# Major cold shock protein and an antibody Fv: the interface, replacement by replacement

The target is the major cold shock protein, with this sequence: MANGTVKWFNATKGFGFITSEDGQDLFAHFSSIQSDGFKSLDEDQKVEFDVEVGQRGPQAVNIRKA
The starting design, heavy chain (HC) then light chain (LC), each numbered sequentially from its first residue: VH: QVQLQESGPGLVKPSETLSLTCTVSGGSISIRNYDWGWIRQPPGKGLEWIGSIDYNGETDYNPSLKSRVTISVDTSKNQFSLKMNSMTAADTAVYYCARMLFEEEIEDDIYVEEFTDYWGQGTLVTVSS VL: QSALTQPPSVSGAPGQRVAISCTGSSAMLQYKMPKHWYQQLPRTAPKLLIYGDTKRASGVPDRFSGSQSGTSASLVITGLQPEDEADYFCQSFEPLRLRLVFGTGTKVTVL

The predicted pose of the binder on its target:
């Protein structure tokens, strides 16, 4: 479980990046957002997440708004 | 066959606003997966993406220009437009309108591609007293 | 900042092979962002040549090819012809800044 802040997220394109507290930038896809409604994030939103390494790099998964 | 044509003034005074329009023919501007963008090229120099607008009307702008750029769409005229405030001599360039194809494919990994498949002919904008 | 670096020029005689490198940012490398290539003939608009690293746009001769290896992508022109004298730009998506980035451009001269 890691903590970070949304760097940017484009709701139409369905992806963005999160910066973890330790300064790592992580890809975030809308399908990894844990939400009851529309799966989107806002710039500077605080989030909790797990880190996985995909074929194309590190990703944030199980993303929850904090 | 989709065609893009820029229109607008070729001369702009310093500190004034540039206004350009791109007319799209041979296809609809309201198609999913296409972004409609502006790219500029100073004489003898490289290409700089200015920004784009998608079928939902959402805009993305080059961070270096964002404070003075607005891109908009008029679906009834099949056109999109660029306004750029506070023009300076450094903004003298050929301005291209463009259709950009966006693809995002991988659900659990990143794959994003966006590239320009159609370019307008370009219009030279000179910023001079 | 622009993160796509190309050599400023390359040259070759007719019939020869030339290659143009395009070196991206660490983020583009990490996320394996695809590179696209454009040809700009003198006093004309750019034209798409290659997209998705390797795929030729419609009507592009097979003497144009693209590849990606490690830290950079390449555009290769075989059987160089006088009409290939142009500027060539690579382009990619910069993941950390949500923007399209064009390379610095390469002038191909046919000797």
């Amino acid at each position: 479980m890691a903590n970070g802040t949304v760097k940017w997220f484009n709701a139409t394109k369905g992806f963005g990046f999160i910066t973890s507290e330790d300064g790592q930038d992580l890809f975030a896809h809308f399908s990894s957002i844990q939400s009851d409604g529309f799966k989107s994030l806002d710039e500077d939103q605080k989030v909790e997440f797990d880190v996985e390494v995909g074929q194309r790099g590190p990703q944030a998964v199980n993303i929850r708004k904090a | 066959q989709v065609q893009l044509q820029e229109s607008g003034p070729g001369l702009v005074k310093p500190s004034e606003t540039l206004s350009l329009t791109c007319t799209v023919s041979g296809g609809s501007i309201s198609i999913r997966n296409y972004d409609w963008g502006w790219i500029r090229q100073p004489p003898g120099k490289g290409l700089e993406w200015i920004g784009s607008i998608d079928y939902n009307g959402e805009t993305d702008y080059n961070p270096s220009l964002k404070s003075r750029v607005t891109i908009s769409v008029d679906t009834s005229k099949n056109q999109f437009s660029l306004k750029m405030n506070s023009m300076t001599a450094a903004d003298t360039a050929v301005y291209y309108c463009a259709r950009m194809l966006f693809e995002e494919e991988i659900e659990d990994d990143i794959y994003v591609e966006e590239f320009t498949d159609y370019w307008g002919q370009g219009t030279l904008v000179t910023v001079s007293s | 900042q622009s993160a796509l670096t190309q050599p400023p020029s390359v040259s070759g005689a007719p019939g020869q092979r030339v290659a143009i490198s395009c070196t991206g940012s660490s983020a583009m490398l990490q996320y394996k962002m695809p590179k696209h290539w454009y040809q700009q003939l003198p006093r004309t608009a750019p034209k798409l040549l290659i997209y998705g690293d390797t795929k030729r746009a419609s009507g592009v001769p097979d003497r144009f090819s693209g590849s990606q290896s490690g830290t950079s992508a390449s555009l290769v022109i075989t059987g160089l012809q006088p009409e290939d004298e142009a500027d060539y730009f690579c382009q990619s998506f910069e993941p950390l800044r949500l923007r399209l980035v064009f390379g610095t451009g390469t002038k191909v001269t046919v000797l």

Every structure and every outcome below is computed, and none of the binding has been measured.

## The third heavy-chain loop

Step 1 combines HC Phe102→Asp + HC Glu104→Gln. The pair is predicted to destabilize the complex, so the working design remains the starting one. Before the change, HC Phe102 lies against target Lys13 and Phe15, and HC Glu104 hydrogen-bonds to target His29. Afterwards neither new side chain can be placed reliably. Losing an aromatic surface beside Phe15 probably contributes, but the two replacements are not separated.

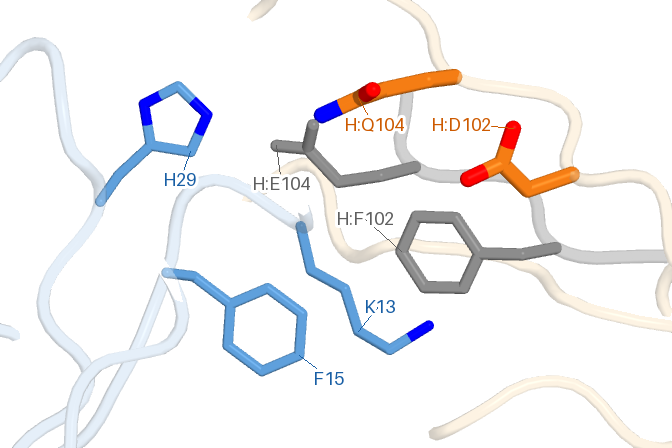
Close-up of HC Phe102→Asp and HC Glu104→Gln, old side chains gray and new ones orange, with target Lys13, Phe15 and His29 in blue. Each close-up shows one of several predicted models, with close polar atoms joined by dashes; the text goes by what most predictions agree on, which may be fewer bonds.

Step 2 is a single replacement in the same loop, HC Ile106→Leu. It is predicted to leave the stability of the complex about unchanged, and the working design is kept. HC Ile106 has only marginal contact with target His29 and Arg56, and HC Leu106 has no lasting contact at all. The two side chains are similar in size and equally nonpolar, so a small effect is unsurprising where so little is touched.

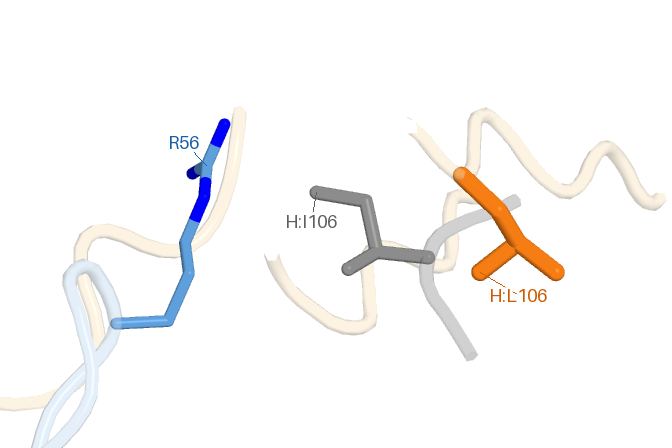
Close-up of HC Ile106→Leu near target Arg56.

## The third light-chain loop

Step 3 joins LC Leu96→Ile + LC Leu98→Phe. Predicted stability hardly moves, and the working design stays in place. LC Leu96 starts against target Phe17 and Asp25; LC Ile96 sits against Lys7 and Asp25 instead, keeping its backbone hydrogen bond to Trp8. LC Phe98 stays on Trp8 and also reaches Lys13 and Phe15. The larger ring's extra contact may be offset by what residue 96 gives up at Phe17.

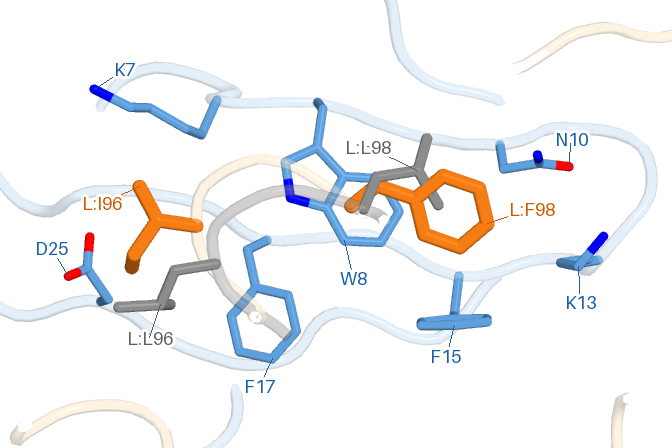
Close-up of LC Leu96→Ile and LC Leu98→Phe, with target Lys7, Trp8, Asn10, Lys13, Phe15, Phe17 and Asp25.

Step 4 is LC Pro95→Ala, and it is predicted to stabilize the complex strongly. The working design now carries LC Ala95. The proline touches target Phe17 and makes a backbone hydrogen bond to Trp8; the alanine gives up that bond but touches both Phe15 and Phe17. Elsewhere, HC Ile110 gains contact with His29 and a backbone hydrogen bond to Gln59, while HC Asp60 loses its hydrogen bond to Asn10 and its salt bridge with Lys13. The smaller side chain may let the surfaces settle differently, though the mixed contacts do not account for so large a gain.

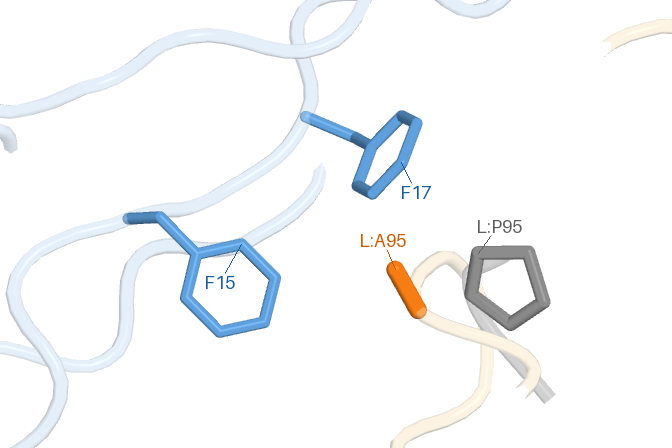
Close-up of LC Pro95→Ala beside target Phe15 and Phe17.

In step 5, LC Leu96→Phe is made alone. This replacement is predicted to destabilize the complex, and LC Leu96 is retained. In the working design, LC Leu96 lies against target Lys7, Phe17 and Asp25 and bonds through its backbone to Trp8. LC Phe96 keeps Lys7 and Asp25 but loses Phe17 and the Trp8 bond. LC Tyr31 also drops its hydrogen bonds to the backbone of Phe27 and Pro58. The bulkier ring seems not to fit here without disturbing its neighbors.

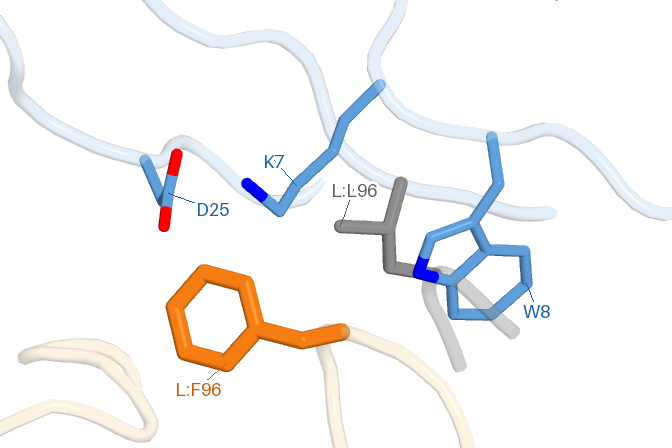
Close-up of LC Leu96→Phe, the old binder laid onto the new pose, with target Lys7, Trp8 and Asp25.

## Where the two chains meet the target's strands

Step 6 changes both chains: HC Ile110→Asp + LC Leu96→Gln. Together they are predicted to destabilize the complex strongly, and neither is carried forward. HC Ile110 gives up its contact with target His29 and its backbone bond to Gln59, and HC Asp110 forms a salt bridge with Arg56 instead. LC Gln96 hydrogen-bonds to Lys7 and Asp25 but no longer covers Phe17 or bonds to Trp8. Polar groups probably replace nonpolar contact poorly here; which replacement costs more is unresolved.

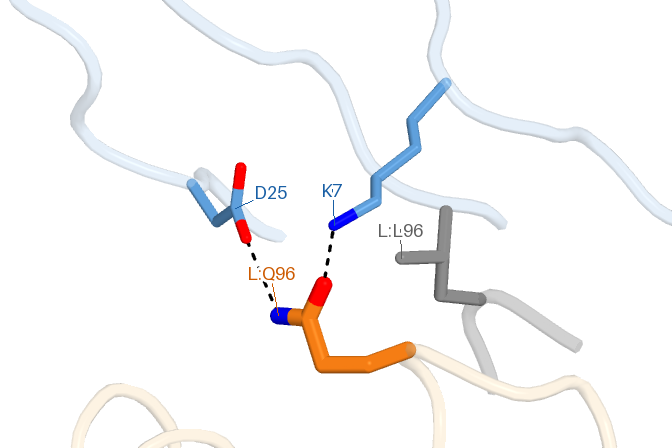
Close-up of LC Leu96→Gln, the old binder laid onto the new pose, with target Lys7 and Asp25.

Step 7 pairs HC Asn56→Ser + LC Tyr31→Phe. The model again predicts a strongly destabilized complex, so the working design does not change. HC Asn56 hydrogen-bonds to target Thr12, whereas HC Ser56 has no lasting contact. LC Phe31 still lies against Phe17, Phe27 and Pro58, but without a hydroxyl it cannot make the tyrosine's hydrogen bonds to the backbone of Asp25, Phe27 and Pro58. Lost polar contacts on both chains are a likely reason, with the shares unknown.

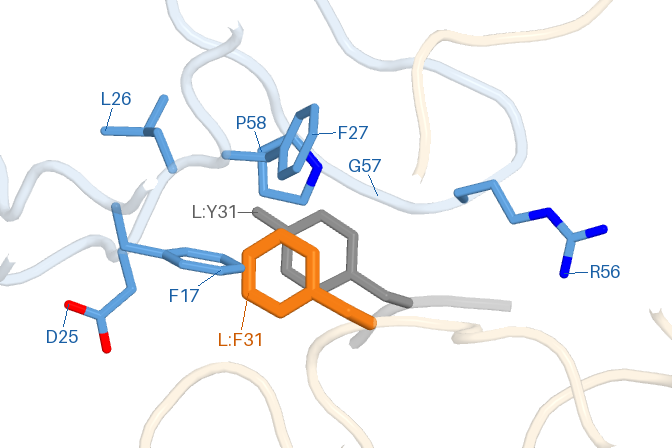
Close-up of LC Tyr31→Phe, with target Phe17, Asp25, Leu26, Phe27, Arg56, Gly57 and Pro58.

Step 8 returns to LC Leu98→Phe, this time by itself. Its predicted effect on stability is negligible, and LC Leu98 stays. The leucine lies against target Trp8 and Phe15; the phenylalanine keeps both and adds Asn10 and Lys13. Meanwhile LC Ala95 loses Phe15, and LC Tyr31 gains Arg56. The ring's wider reach may simply be balanced by the shift at its neighbor.

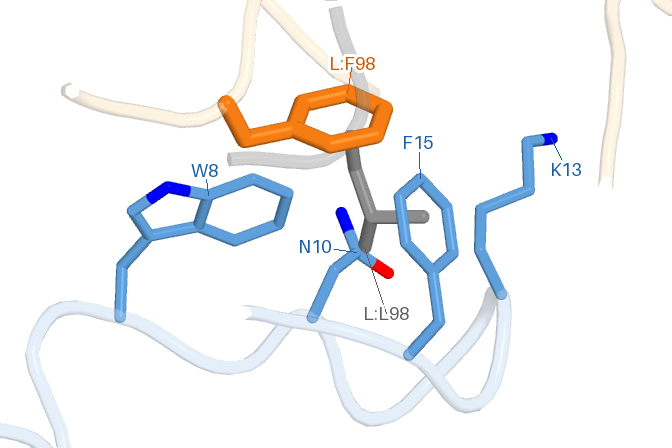
Close-up of LC Leu98→Phe, the old binder laid onto the new pose, with target Trp8, Asn10, Lys13 and Phe15.

Step 9 makes HC Asp60→Phe + LC Leu96→Phe. This pair is predicted to stabilize the complex, and both replacements enter the working design. HC Asp60 has no lasting contact beforehand, while HC Phe60 rests against target Lys13. LC Phe96 now holds Lys7, Phe17, Asp25 and the backbone bond to Trp8, all the contacts of the leucine. Nearby, HC Glu58 gains a hydrogen bond to Asn10. Since LC Phe96 alone is unfavorable in step 5, the added HC Phe60 appears to make the difference, perhaps through its nonpolar surface.

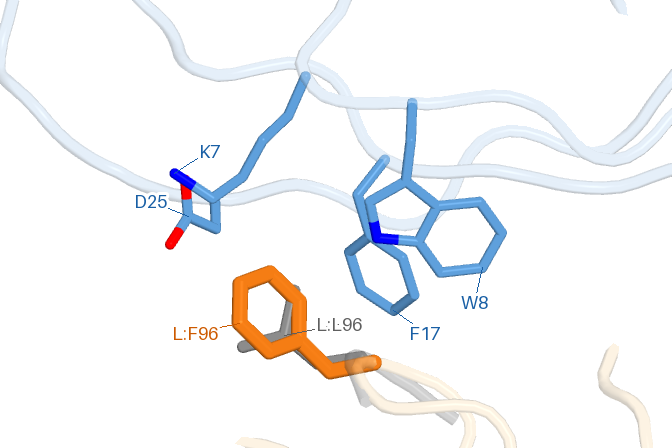
Close-up of LC Leu96→Phe, with target Lys7, Trp8, Phe17 and Asp25.

Step 10 is LC Met28→Lys, at the edge of the first light-chain loop. The complex is predicted to be about as stable as before, and the methionine is kept. LC Met28 has no lasting contact, and LC Lys28 only grazes target Asp25. Opposite charges could attract, but so slight a contact probably adds little. LC Leu29 gains Phe17, while LC Tyr31 loses its contact with Pro58 and its hydrogen bonds to the backbone of Phe27 and Pro58.

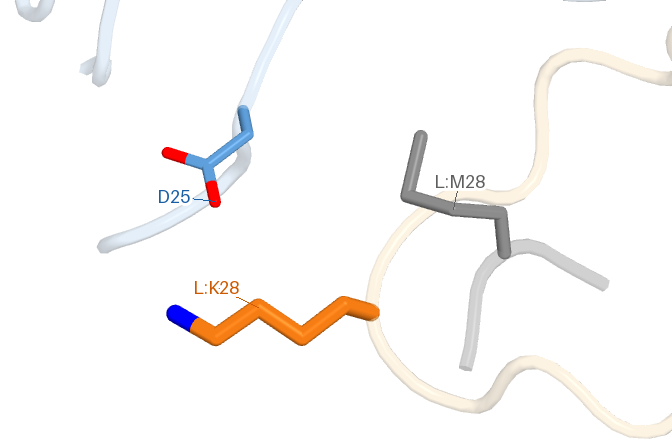
Close-up of LC Met28→Lys, the old binder laid onto the new pose, with target Asp25.

Step 11 removes the ring at one position: LC Phe96→Gly. It is predicted to destabilize the complex strongly, and LC Phe96 remains. The backbone hydrogen bond to target Trp8 survives, but contact with Lys7, Phe17 and Asp25 disappears. HC Glu58 also loses its bond to Asn10. A salt bridge from HC Glu114 to Lys13 appears, evidently without making up the loss. Because this replacement stands alone, it points to the side chain at LC 96 as important, most likely for its nonpolar bulk.

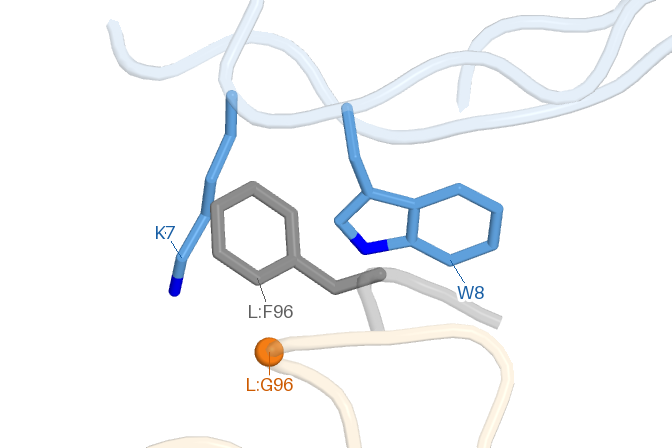
Close-up of LC Phe96→Gly, the old binder laid onto the new pose, with target Lys7 and Trp8.

## The third heavy-chain loop beside the first light-chain loop

Step 12 brings four replacements: HC Glu104→Ile + HC Tyr111→Asn + LC Tyr31→Phe + LC Met33→Pro. As a set they are predicted to stabilize the complex, and all four are carried forward. HC Glu104 has a hydrogen bond to target His29; HC Ile104 instead lies against Phe15, Phe27 and His29. HC Tyr111 touches Arg56, and HC Asn111 scarcely does. LC Phe31 keeps the tyrosine's contacts with Phe17, Phe27, Gly57 and Pro58 but not its hydrogen bonds. LC residue 33 is marginal before and after. Nonpolar contact from HC Ile104 may outweigh the lost polar bonds, but no replacement is isolated.

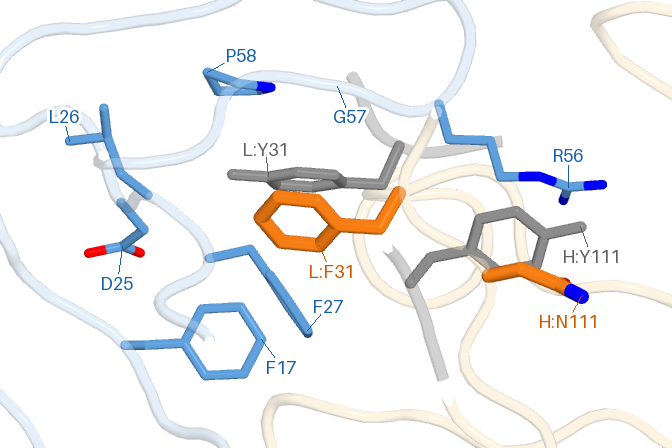
Close-up of LC Tyr31→Phe and HC Tyr111→Asn, with target Phe17, Asp25, Leu26, Phe27, Arg56, Gly57 and Pro58.

Step 13 also makes four: HC Ile104→Asp + HC Asp109→Phe + HC Asn111→Asp + LC Pro33→Glu. The predicted stability is about the same, and the working design is unchanged. HC Asp104 hydrogen-bonds to target His29 but leaves Phe15 and Phe27. HC Phe109 retains only Gly54, losing Gln55 and Arg56. HC Asp111 gains a salt bridge with Arg56, and LC Glu33 stays marginal. New charge pairing may offset the lost contacts.

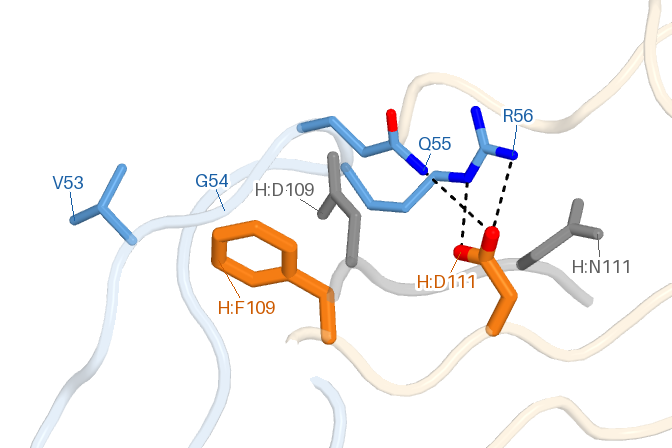
Close-up of HC Asp109→Phe and HC Asn111→Asp, with target Val53, Gly54, Gln55 and Arg56.

Step 14 isolates one of those positions with HC Asp109→Trp. The tryptophan is predicted to destabilize the complex, and HC Asp109 is kept. Both side chains lie against target Gly54, Gln55 and Arg56, but only the aspartate hydrogen-bonds to the backbone of Gln55 and Arg56. HC Ile104 and LC Phe31 also lose Phe27. The larger aromatic surface apparently does not repay those polar bonds.

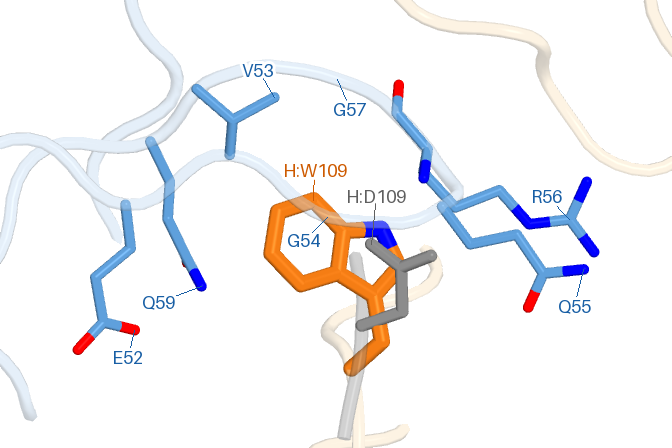
Close-up of HC Asp109→Trp, with target Glu52, Val53, Gly54, Gln55, Arg56, Gly57 and Gln59.

Step 15 trims one side chain and changes another: HC Ile110→Val + LC Pro34→Val. The two are predicted to destabilize the complex, and the working design holds. HC Val110 still meets target Phe27 and Gln59 but loses the backbone hydrogen bond to Arg56. LC residue 34 has only slight contact with Arg56 either way, while LC Lys32 loses its hydrogen bond to the backbone of Gln55. Valine's smaller size may hold the loop less well, though the pair leaves this open.

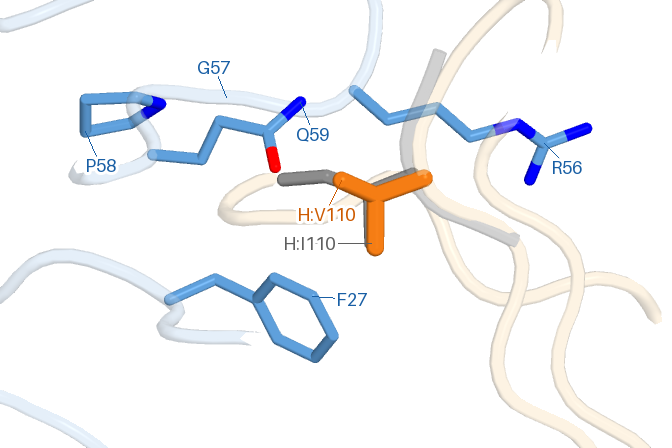
Close-up of HC Ile110→Val, with target Phe27, Arg56, Gly57, Pro58 and Gln59.

Step 16 alters HC Phe60→Met + HC Ile104→Tyr + HC Ile106→Leu + HC Ile110→Leu. The combination is predicted to destabilize the complex strongly, and none of it is adopted. HC Met60 still touches target Lys13. HC Tyr104 keeps His29 and hydrogen-bonds to the backbone of Lys13, but leaves Phe15 and Phe27. HC Leu106 loses Phe27 and His29, and HC Leu110 loses its backbone bond to Arg56. Reduced nonpolar contact with the target's aromatic residues is a plausible cause, shared among the replacements in unknown proportion.

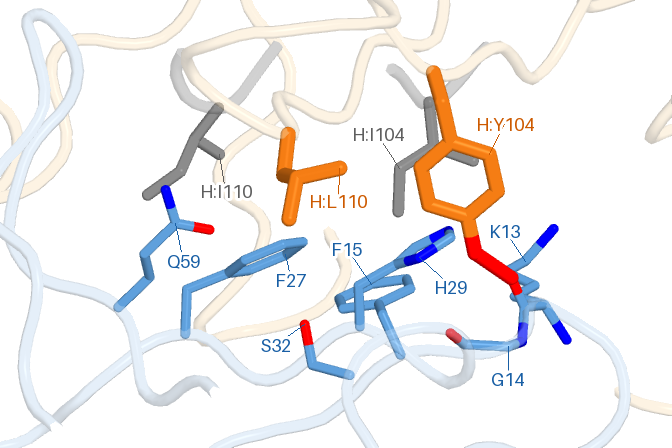
Close-up of HC Ile110→Leu and HC Ile104→Tyr, with target Lys13, Gly14, Phe15, Phe27, His29, Ser32 and Gln59.

The best design overall is therefore the one reached at step 12, predicted to be far more stable in complex than the start: VH: QVQLQESGPGLVKPSETLSLTCTVSGGSISIRNYDWGWIRQPPGKGLEWIGSIDYNGETFYNPSLKSRVTISVDTSKNQFSLKMNSMTAADTAVYYCARMLFEIEIEDDINVEEFTDYWGQGTLVTVSS VL: QSALTQPPSVSGAPGQRVAISCTGSSAMLQFKPPKHWYQQLPRTAPKLLIYGDTKRASGVPDRFSGSQSGTSASLVITGLQPEDEADYFCQSFEAFRLRLVFGTGTKVTVL

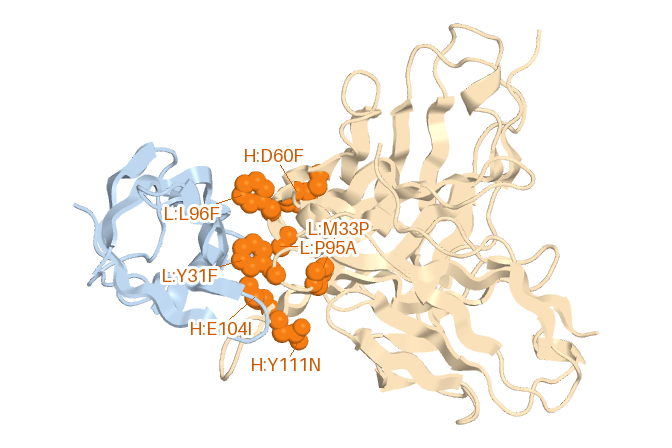
The whole final complex, target pale blue and binder pale orange, with side chains that differ from the start shown as orange spheres.

## What this target wants from a binder

The predictions favor nonpolar side chains over the target's aromatic strand residues, framed by a few well-placed polar ones. LC 96 is the clearest case: it needs bulk against Lys7 and Phe17, and glycine is costly. Phenylalanine suits it alongside HC Phe60, but not alone in the earlier background. LC 95 favors small alanine over proline.

On the heavy chain, isoleucine at 104 and 110 serves the surface around Phe15, Phe27 and His29. The support is indirect, because every change at those positions came with others, and aspartate at 104 is tolerated in one combination. HC Phe102 likewise looks worth keeping beside Lys13 and Phe15.

Near Gln55 and Arg56, the predictions favor aspartate at HC 109, whose side chain bonds to the target's backbone. Tryptophan is worse there, while phenylalanine is neutral only in company. HC Asn56, bonded to Thr12, is best left alone, though its one test was also paired. LC 31 accepts phenylalanine in one combination and not in another, so its preference is unsettled.

LC 28 and LC 98 tolerate the changes tried, as does HC 106 in the starting design. What to avoid is giving up nonpolar cover of the aromatic strands for polar groups, or trading the aspartate at HC 109 for sheer size.